# Nanobody substitutions against a YCII-related protein

The target is a YCII-related domain-containing protein from Negativicutes.

Target sequence: MFIINQTLKAEKIPAGKGEELFKQHVAWFTKHFEAGNFILVGPYTDKEMAGIMISPAESKEAVEKILQEDVYYADGLADYEVRSFTAGKVAANFAEFAGR

Starting nanobody, numbered sequentially along the chain: EVQLLESGGGEVQPGGSLRLSCAASGFDIVWYTMSWYRQAPGKQREWVSTISITGRTKYAESVKGRFTISRDNAKNTLYLQMSSLRAEDTAVYYCAKGYPFEIGLGESEEDYDYWGQGTLVTVKP

In silico complex, binder last:
């Protein structure tokens, strides 16, 4: 399993482009969520312009290919921290916490 | 298609309570600052309350302590709990969606890019 911590570099977002880029970013993570490449996506509530993704991808290379499709990737508009982990315990009722 | 649909308005006696709802579709509210505004007959639309994506809230002085803004991200719905209602609270209430990357608690109409149709609250004299 992989956890991806993404932080946008606000100072690098071109003036007047923020809305357009964010729409493309949302489309990207929504596509991968619907495909099962992301199983959790959400904003951090204690760090602005930052979010988390969890991926069941087979390798860090597979995760990197997914990240390369994000509109923020090619121009270095975000930092991506990727960590590998094992899902040791998963609550059977996890989906009940959507939006929490 | 982005849509904001307010409900829960109606007539109420002074001192009464109402809960307004704003159902969002076409976007997920978890990613945006959301706000309530109101417009009394013959007056300019005025800011009521804002909730940020980080859960910080701010209120107009005229409603502080009586109104509570909240959000249910799973239901994609914004709420305004109103209590101790007064005649001067009579207005059409609107919810509004912020721009991406808006991190402040915006009080200006220009901080919001989409607005609902409104729901009428009437507080009897």
């Amino acid at each position: 399993m992989f956890i991806i911590n993404q932080t946008l570099k606000a100072e690098k977002i071109p003036a007047g482009k923020g809305e357009e880029l964010f729409k493309q970013h949302v489309a990207w993570f929504t596509k991968h969520f619907e495909a099962g490449n992301f199983i959790l996506v959400g904003p951090y509530t204690d760090k602005e312009m930052a979010g988390i993704m969890i991926s069941p991808a087979e390798s860090k290379e597979a995760v990197e290919k997914i990240l390369q499709e994000d509109v923020y990737y090619a121009d270095g508009l975000a930092d991506y921290e990727v960590r590998s982990f094992t899902a040791g315990k998963v609550a059977a009722n996890f989906a009940e916490f959507a939006g929490r | 298609e982005v849509q904001l649909l307010e409900s829960g308005g109606g007539e109420v006696q002074p001192g009464g309570s109402l809960r307004l709802s704003c159902a969002a579709s076409g976007f997920d509210i978890v990613w945006y600052t959301m706000s309530w505004y109101r417009q009394a007959p013959g007056k300019q639309r005025e800011w009521v309350s804002t909730i940020s994506i980080t859960g910080r809230t701010k209120y107009a002085e005229s409603v502080k302590g009586r109104f509570t803004i909240s959000r249910d991200n799973a239901k994609n719905t914004l709420y305004l709990q109103m209590s101790s209602l007064r005649a001067e609270d009579t207005a059409v209430y609107y919810c509004a969606k912020g721009y991406p990357f808006e991190i402040g608690l915006g009080e200006s109409e220009e901080d919001y890019d989409y607005w609902g149709q409104g729901t009428l609250v009437t507080v009897k004299p």

All structures and effects on binding described here are computed predictions, not measurements.

## CDR1 and CDR3 contacts

How do the binder substitutions Tyr32Leu and Ile103Thr alter the interaction? The predicted interaction is diminished. In the template, meaning the best design so far, Tyr32 in CDR1 rests against the target's Phe22, and Ile103 in CDR3 against its Glu48. The mutant cannot be placed on the target with confidence, so its contacts are unknown and neither substitution can take the blame alone. The starting design remains the template.

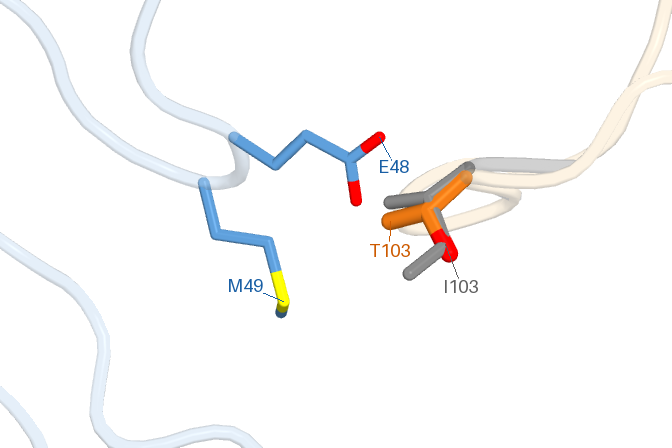
Ile103Thr is shown near target Glu48 and Met49, with the old side chain in gray, the new one in orange and target residues in blue. Throughout, dashed lines are the polar contacts of just the one model drawn; the text follows the consensus of the predictions, so the two can differ.

Is the Val30Ser and Trp31Glu mutant a stronger binder than the template? No, it is predicted to be far weaker. In CDR1, Val30 touches target Pro43, while Trp31 spreads across target Phe22, Phe29, Val41, Gly42 and Pro43. The mutant has no reliable binding pose. A small polar side chain and a charged one are probably poor partners for this largely nonpolar patch.

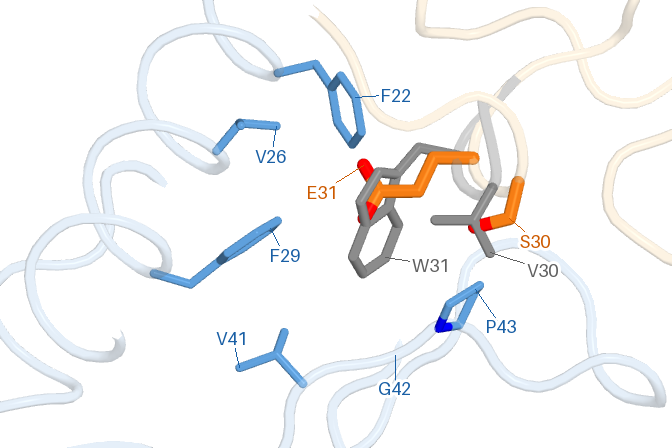
Trp31Glu and Val30Ser are laid onto the template's pose beside target Phe22, Phe29 and Pro43.

Are Val30Trp and Ile103Leu a gain or a loss for binding? Seemingly a large loss, by prediction. The template's Val30 meets target Pro43 and its Ile103 meets target Glu48, but no dependable arrangement emerges for the mutant. Both new side chains are hydrophobic, so shape may be the problem: a bulky ring could crowd the binder's own Trp31, although the leucine may also contribute.

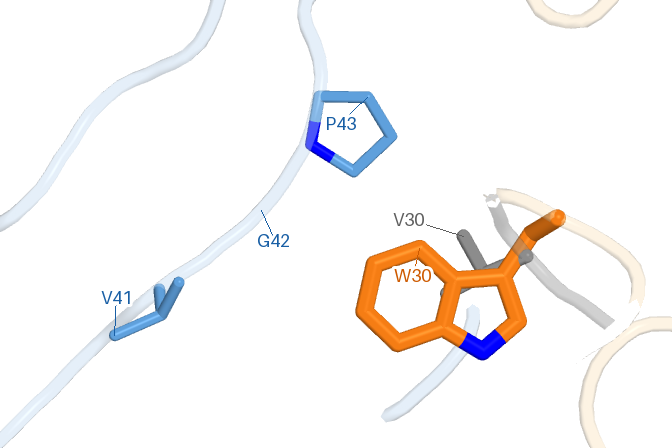
Val30Trp is shown with target Val41, Gly42 and Pro43.

Will the target be bound less tightly after Tyr32Thr? Yes, much less tightly in the prediction. Tyr32 lies against Phe22 on a target helix, and with threonine there the binder's placement becomes uncertain. This lone substitution shows that position 32 matters, probably because a short, branched side chain cannot reach and cover the phenylalanine as an aromatic ring does.

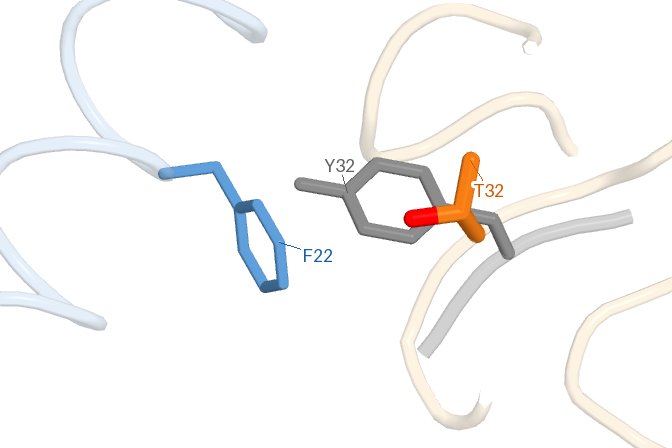
Tyr32Thr is shown beside target Phe22.

## CDR3 and CDR2 contacts

What do Tyr99Val and Phe101Ile do to the interaction? They leave the modelled interaction about the same, and the template stays. In CDR3, Tyr99 touches target Glu19, whereas Val99 finds no steady partner. Phe101 sits among target Leu8, Gly18, Phe22, Met49 and Tyr72, of which Ile101 keeps only Gly18. Target Glu48 also loses its contact with binder Ile103 and gains the like-charged binder Glu102 as a neighbor. The contacts do not explain why all this costs so little.

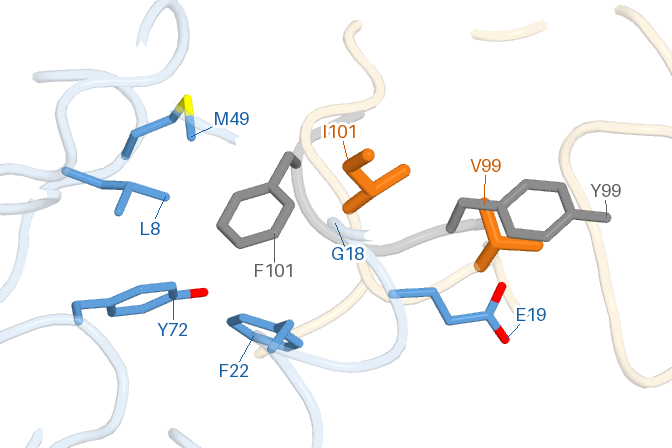
Phe101Ile and Tyr99Val are shown among target Leu8, Gly18, Glu19, Phe22, Met49 and Tyr72.

Does the Thr54Gly and Ile103Thr mutant bind more strongly than the template? Yes, it is predicted to be stronger, and it becomes the template. In CDR2, Thr54 leans on target Thr45, which Gly54 only grazes. Thr103 keeps the isoleucine's contact with target Glu48 and adds a hydrogen bond, a natural pairing of hydroxyl and carboxylate. Binder Ile53 also settles against target Pro43. This mutant alone cannot show which substitution helps.

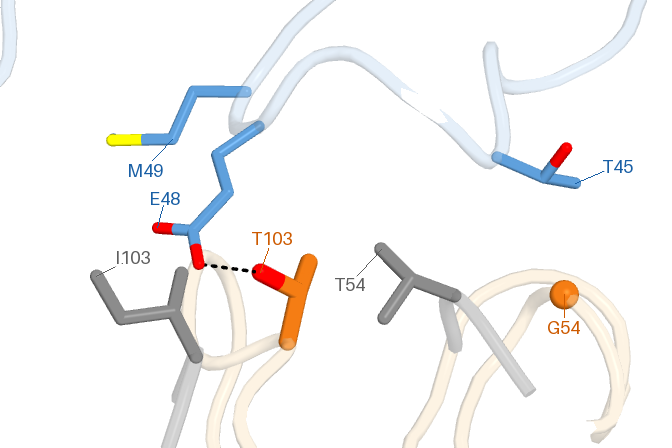
Ile103Thr and Thr54Gly are shown with target Thr45, Glu48 and Met49.

## Around the target's Phe22, Pro43 and Glu48

Is Trp31Ile a gain or a loss for binding? The computed result is a large loss. Trp31 covers the target surface between Phe22, Phe29 and Pro43, while the isoleucine mutant has no trustworthy pose. Being hydrophobic is apparently not enough here, and the patch seems to need a broad, flat ring.

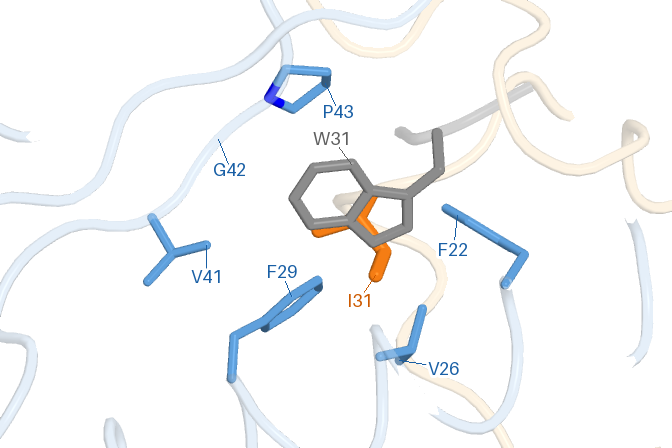
Trp31Ile is shown against target Phe22, Val26, Phe29 and Pro43.

Will Val30Thr and Trp31Tyr loosen the hold on the target? Yes, a looser hold is expected. Thr30 touches target Pro43 as valine does. Tyr31 retains the tryptophan's contacts with target Phe22, Phe29, Gly42 and Pro43, but misses Val41. The smaller ring may preserve the pose while filling the patch less well, though the added polarity at position 30 could also matter.

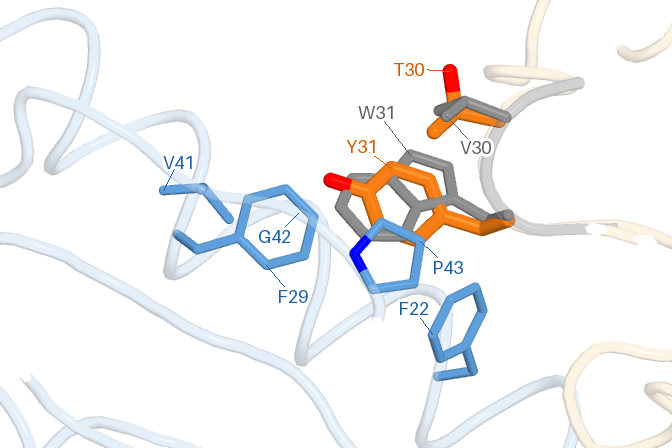
Trp31Tyr and Val30Thr are shown with target Phe22, Phe29, Val41, Gly42 and Pro43.

How does the reversal Thr103Ile alter the interaction? The predicted interaction is essentially unaltered, so the template keeps Thr103. Isoleucine gives up the hydrogen bond to target Glu48 and makes no lasting contact, and binder Ile53 leaves target Pro43. These contacts therefore seem to be worth little, which points to Thr54Gly as the likelier source of the earlier gain.

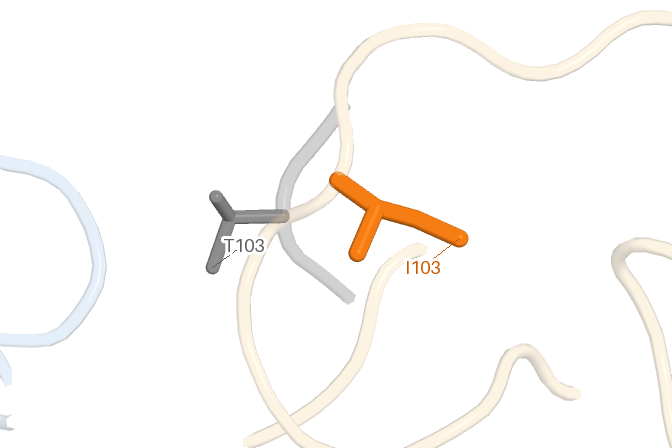
Thr103Ile is shown with the template laid onto the mutant's pose and no target residue near enough to draw.

Is the Trp31Met and Pro100Ile mutant a stronger binder than the template? No, it is modelled as far weaker. Trp31 and the CDR3 residue Pro100 both press on target Phe22, and Pro100 also meets target Glu19. The mutant's position is too uncertain to assign contacts. Flexible methionine may be a poor stand-in for a rigid ring, and losing proline may relax the loop, but these effects cannot be separated.

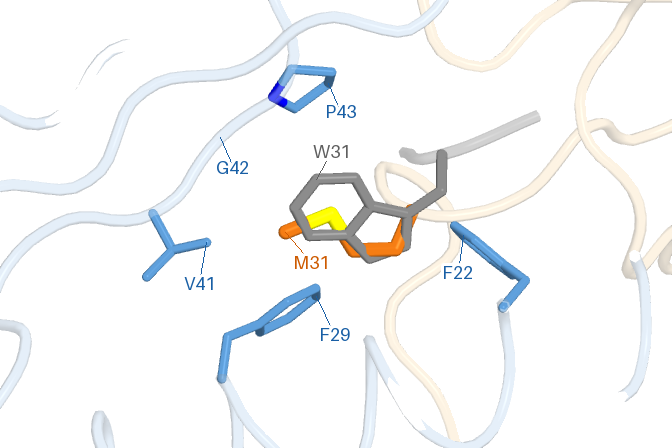
Trp31Met is shown near target Phe22, Phe29 and Pro43.

Do Tyr32His and Pro100Ile amount to a gain or a loss? They amount to a predicted loss. His32 only brushes target Phe22, where tyrosine makes a fuller contact. Ile100 keeps the proline's partners, target Glu19 and Phe22, and its backbone adds a hydrogen bond to Glu19. However, binder Phe101 loses target Phe22 and Tyr72, and binder Ile53 loses target Pro43. The lost packing plausibly outweighs the new bond.

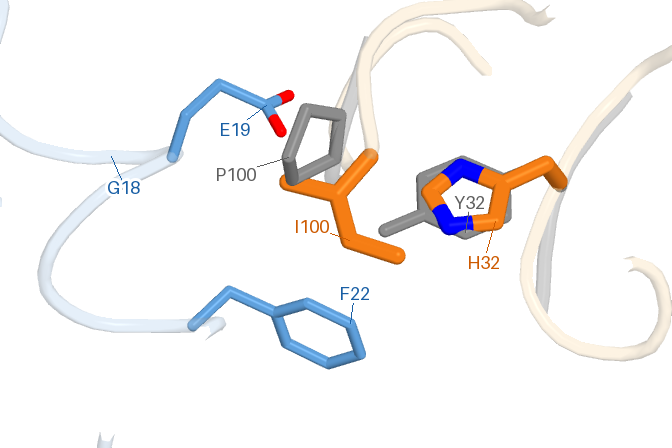
Pro100Ile and Tyr32His are shown beside target Gly18, Glu19 and Phe22.

Will the target be bound less tightly after Trp31Asp and Thr103Tyr? Yes, the computed binding is far less tight. The template has Trp31 on the nonpolar patch and Thr103 bonded to target Glu48, whereas the mutant yields no convincing complex. Burying a short, charged aspartate would be costly, which fits the other results at position 31, but a role for the tyrosine cannot be excluded.

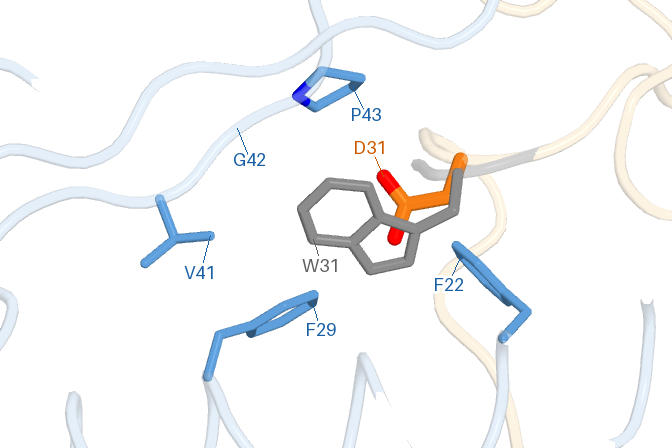
Trp31Asp is laid onto the template's pose beside target Phe22, Phe29 and Pro43.

## The target's Glu19 helix and nearby surfaces

How do Gly54Ala and Tyr99Arg change the interaction? The predicted interaction is enhanced, and both substitutions enter the template. Ala54 rests on target Thr45, which glycine hardly reaches. Tyr99 has no stable contact in the outgoing template, whereas the long, positive Arg99 lies against target Glu19 and forms a salt bridge. Either substitution may supply the gain, which comes even though binder Trp31 loses target Phe22 and binder Phe101 loses target Tyr72.

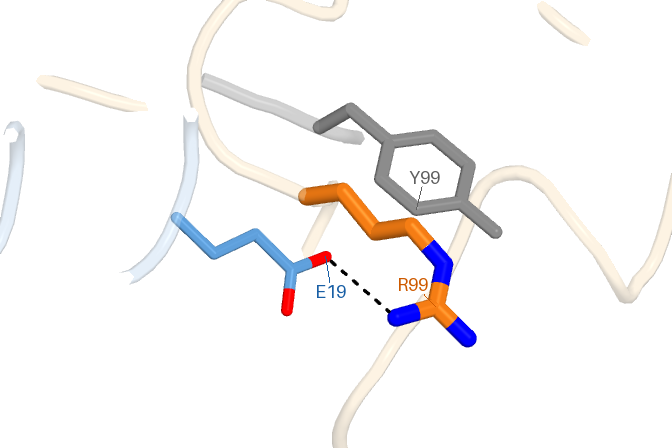
Tyr99Arg is shown with target Glu19.

Does Trp31Leu make a stronger binder than the template? No, a much weaker one is predicted. Trp31 now covers target Phe29, Val41, Gly42 and Pro43, and with leucine the binder has no well-defined placement. As with isoleucine, a smaller aliphatic side chain seems unable to replace the indole's broad face.

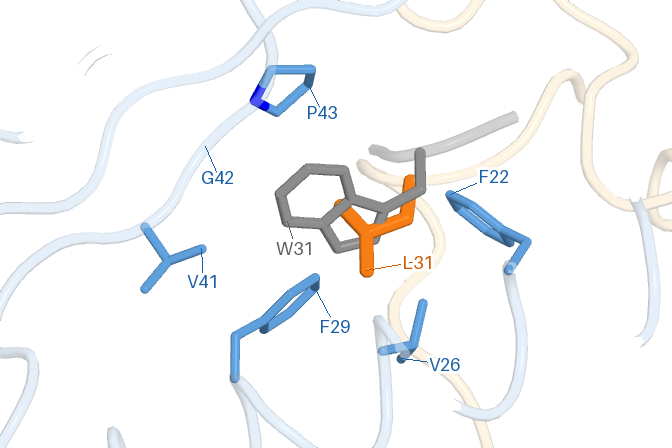
Trp31Leu is shown near target Phe29, Val41, Gly42 and Pro43.

Is Phe101Tyr a gain or a loss for binding? It is a predicted gain, and it joins the template. The ring keeps its contacts with target Leu8, Gly18, Phe22 and Met49, and new hydrogen bonds reach the target's Gly18 backbone and Tyr72. Since the only chemical addition is a hydroxyl, the benefit probably comes from satisfying polar groups at the edge of a hydrophobic pocket.

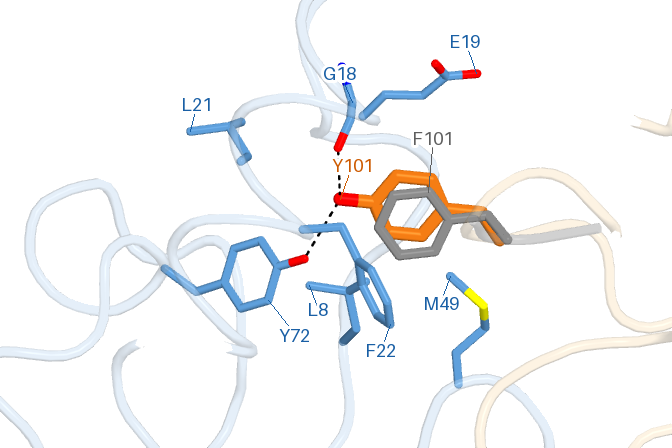
Phe101Tyr is shown among target Leu8, Gly18, Phe22, Met49 and Tyr72.

Will the target be held less tightly after Trp31Tyr and Thr103Val? Yes, less tightly as modelled. Tyr31 keeps target Phe29 and Pro43, but trades the tryptophan's packing on target Val41 and Gly42 for a hydrogen bond to the Val41 backbone. Val103 lacks threonine's hydroxyl and lets go of target Glu48. Binder Pro100 picks up target Lys23, while binder Tyr101 loses its hydrogen bonds, so part of the cost may arise away from the substituted positions.

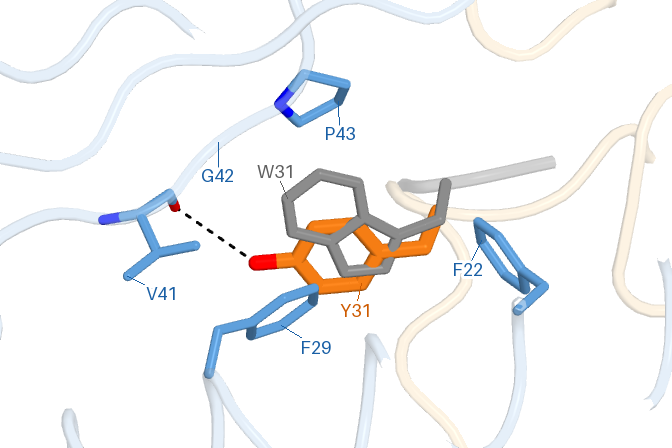
Trp31Tyr is shown with target Phe29, Val41, Gly42 and Pro43.

What do Ala54Thr and Tyr101Val do to the interaction? The predicted interaction is greatly diminished, and the template stays. Thr54 touches target Thr45 as alanine does. Val101 retains target Gly18 and Phe22, but loses the tyrosine's hydrogen bonds and its reach to target Leu8 and Met49. Binder Arg56 gains a salt bridge with target Glu48, and binder Arg99 gains packing on target Glu19, without making up the difference. An underfilled pocket is a plausible cause, but isoleucine at 101 is tolerated in an earlier pair, so Thr54 may share the blame.

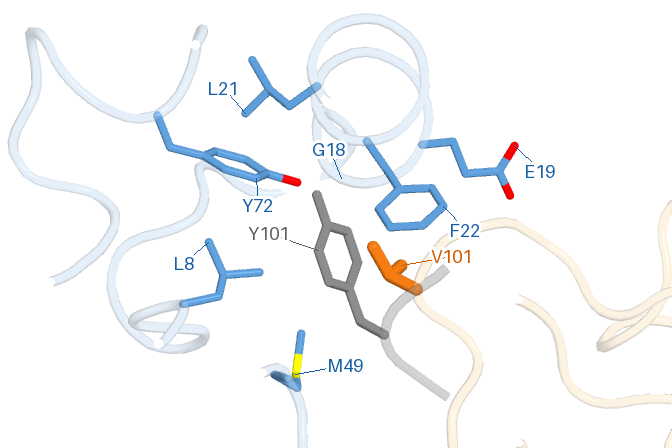
Tyr101Val is shown among target Leu8, Gly18, Phe22, Met49 and Tyr72.

## The whole interface

The best design carries Thr54Ala, Tyr99Arg, Phe101Tyr and Ile103Thr relative to the start. It is predicted to bind far better, and its interface is modelled with confidence.

Final sequence: EVQLLESGGGEVQPGGSLRLSCAASGFDIVWYTMSWYRQAPGKQREWVSTISIAGRTKYAESVKGRFTISRDNAKNTLYLQMSSLRAEDTAVYYCAKGRPYETGLGESEEDYDYWGQGTLVTVKP

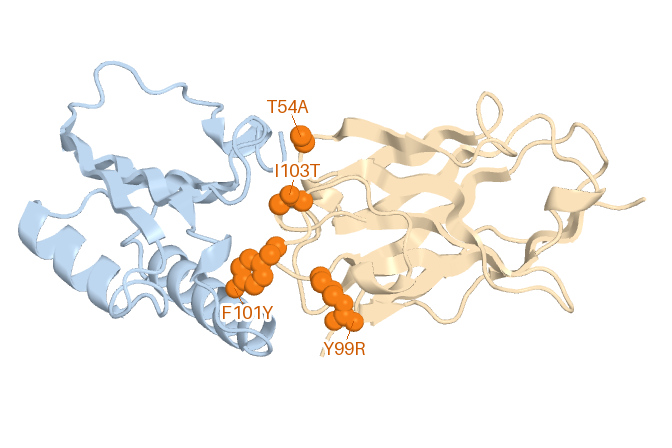
The final complex is shown with the target in pale blue, the binder in pale orange and the side chains that differ from the start as orange spheres.

The predictions favor a binder anchored by aromatic side chains: Trp31 on the target's nonpolar patch around Phe29 and Pro43, Tyr32 against target Phe22, and Tyr101 in the pocket by target Leu8 and Met49, where it can hydrogen bond to Gly18 and Tyr72.

With less certainty, because the evidence comes from paired substitutions, they favor a small residue at binder position 54, arginine at 99 opposite target Glu19, and keeping the binder's Val30 and Pro100. Threonine at 103 suits target Glu48, though isoleucine does about as well.

Above all, the predictions argue against replacing Trp31: every mutant with an aliphatic or acidic residue there fares far worse, and even those with tyrosine fall short. They also disfavor shortening Tyr32 and, more tentatively, adding bulk at position 30 or shrinking Tyr101 to valine.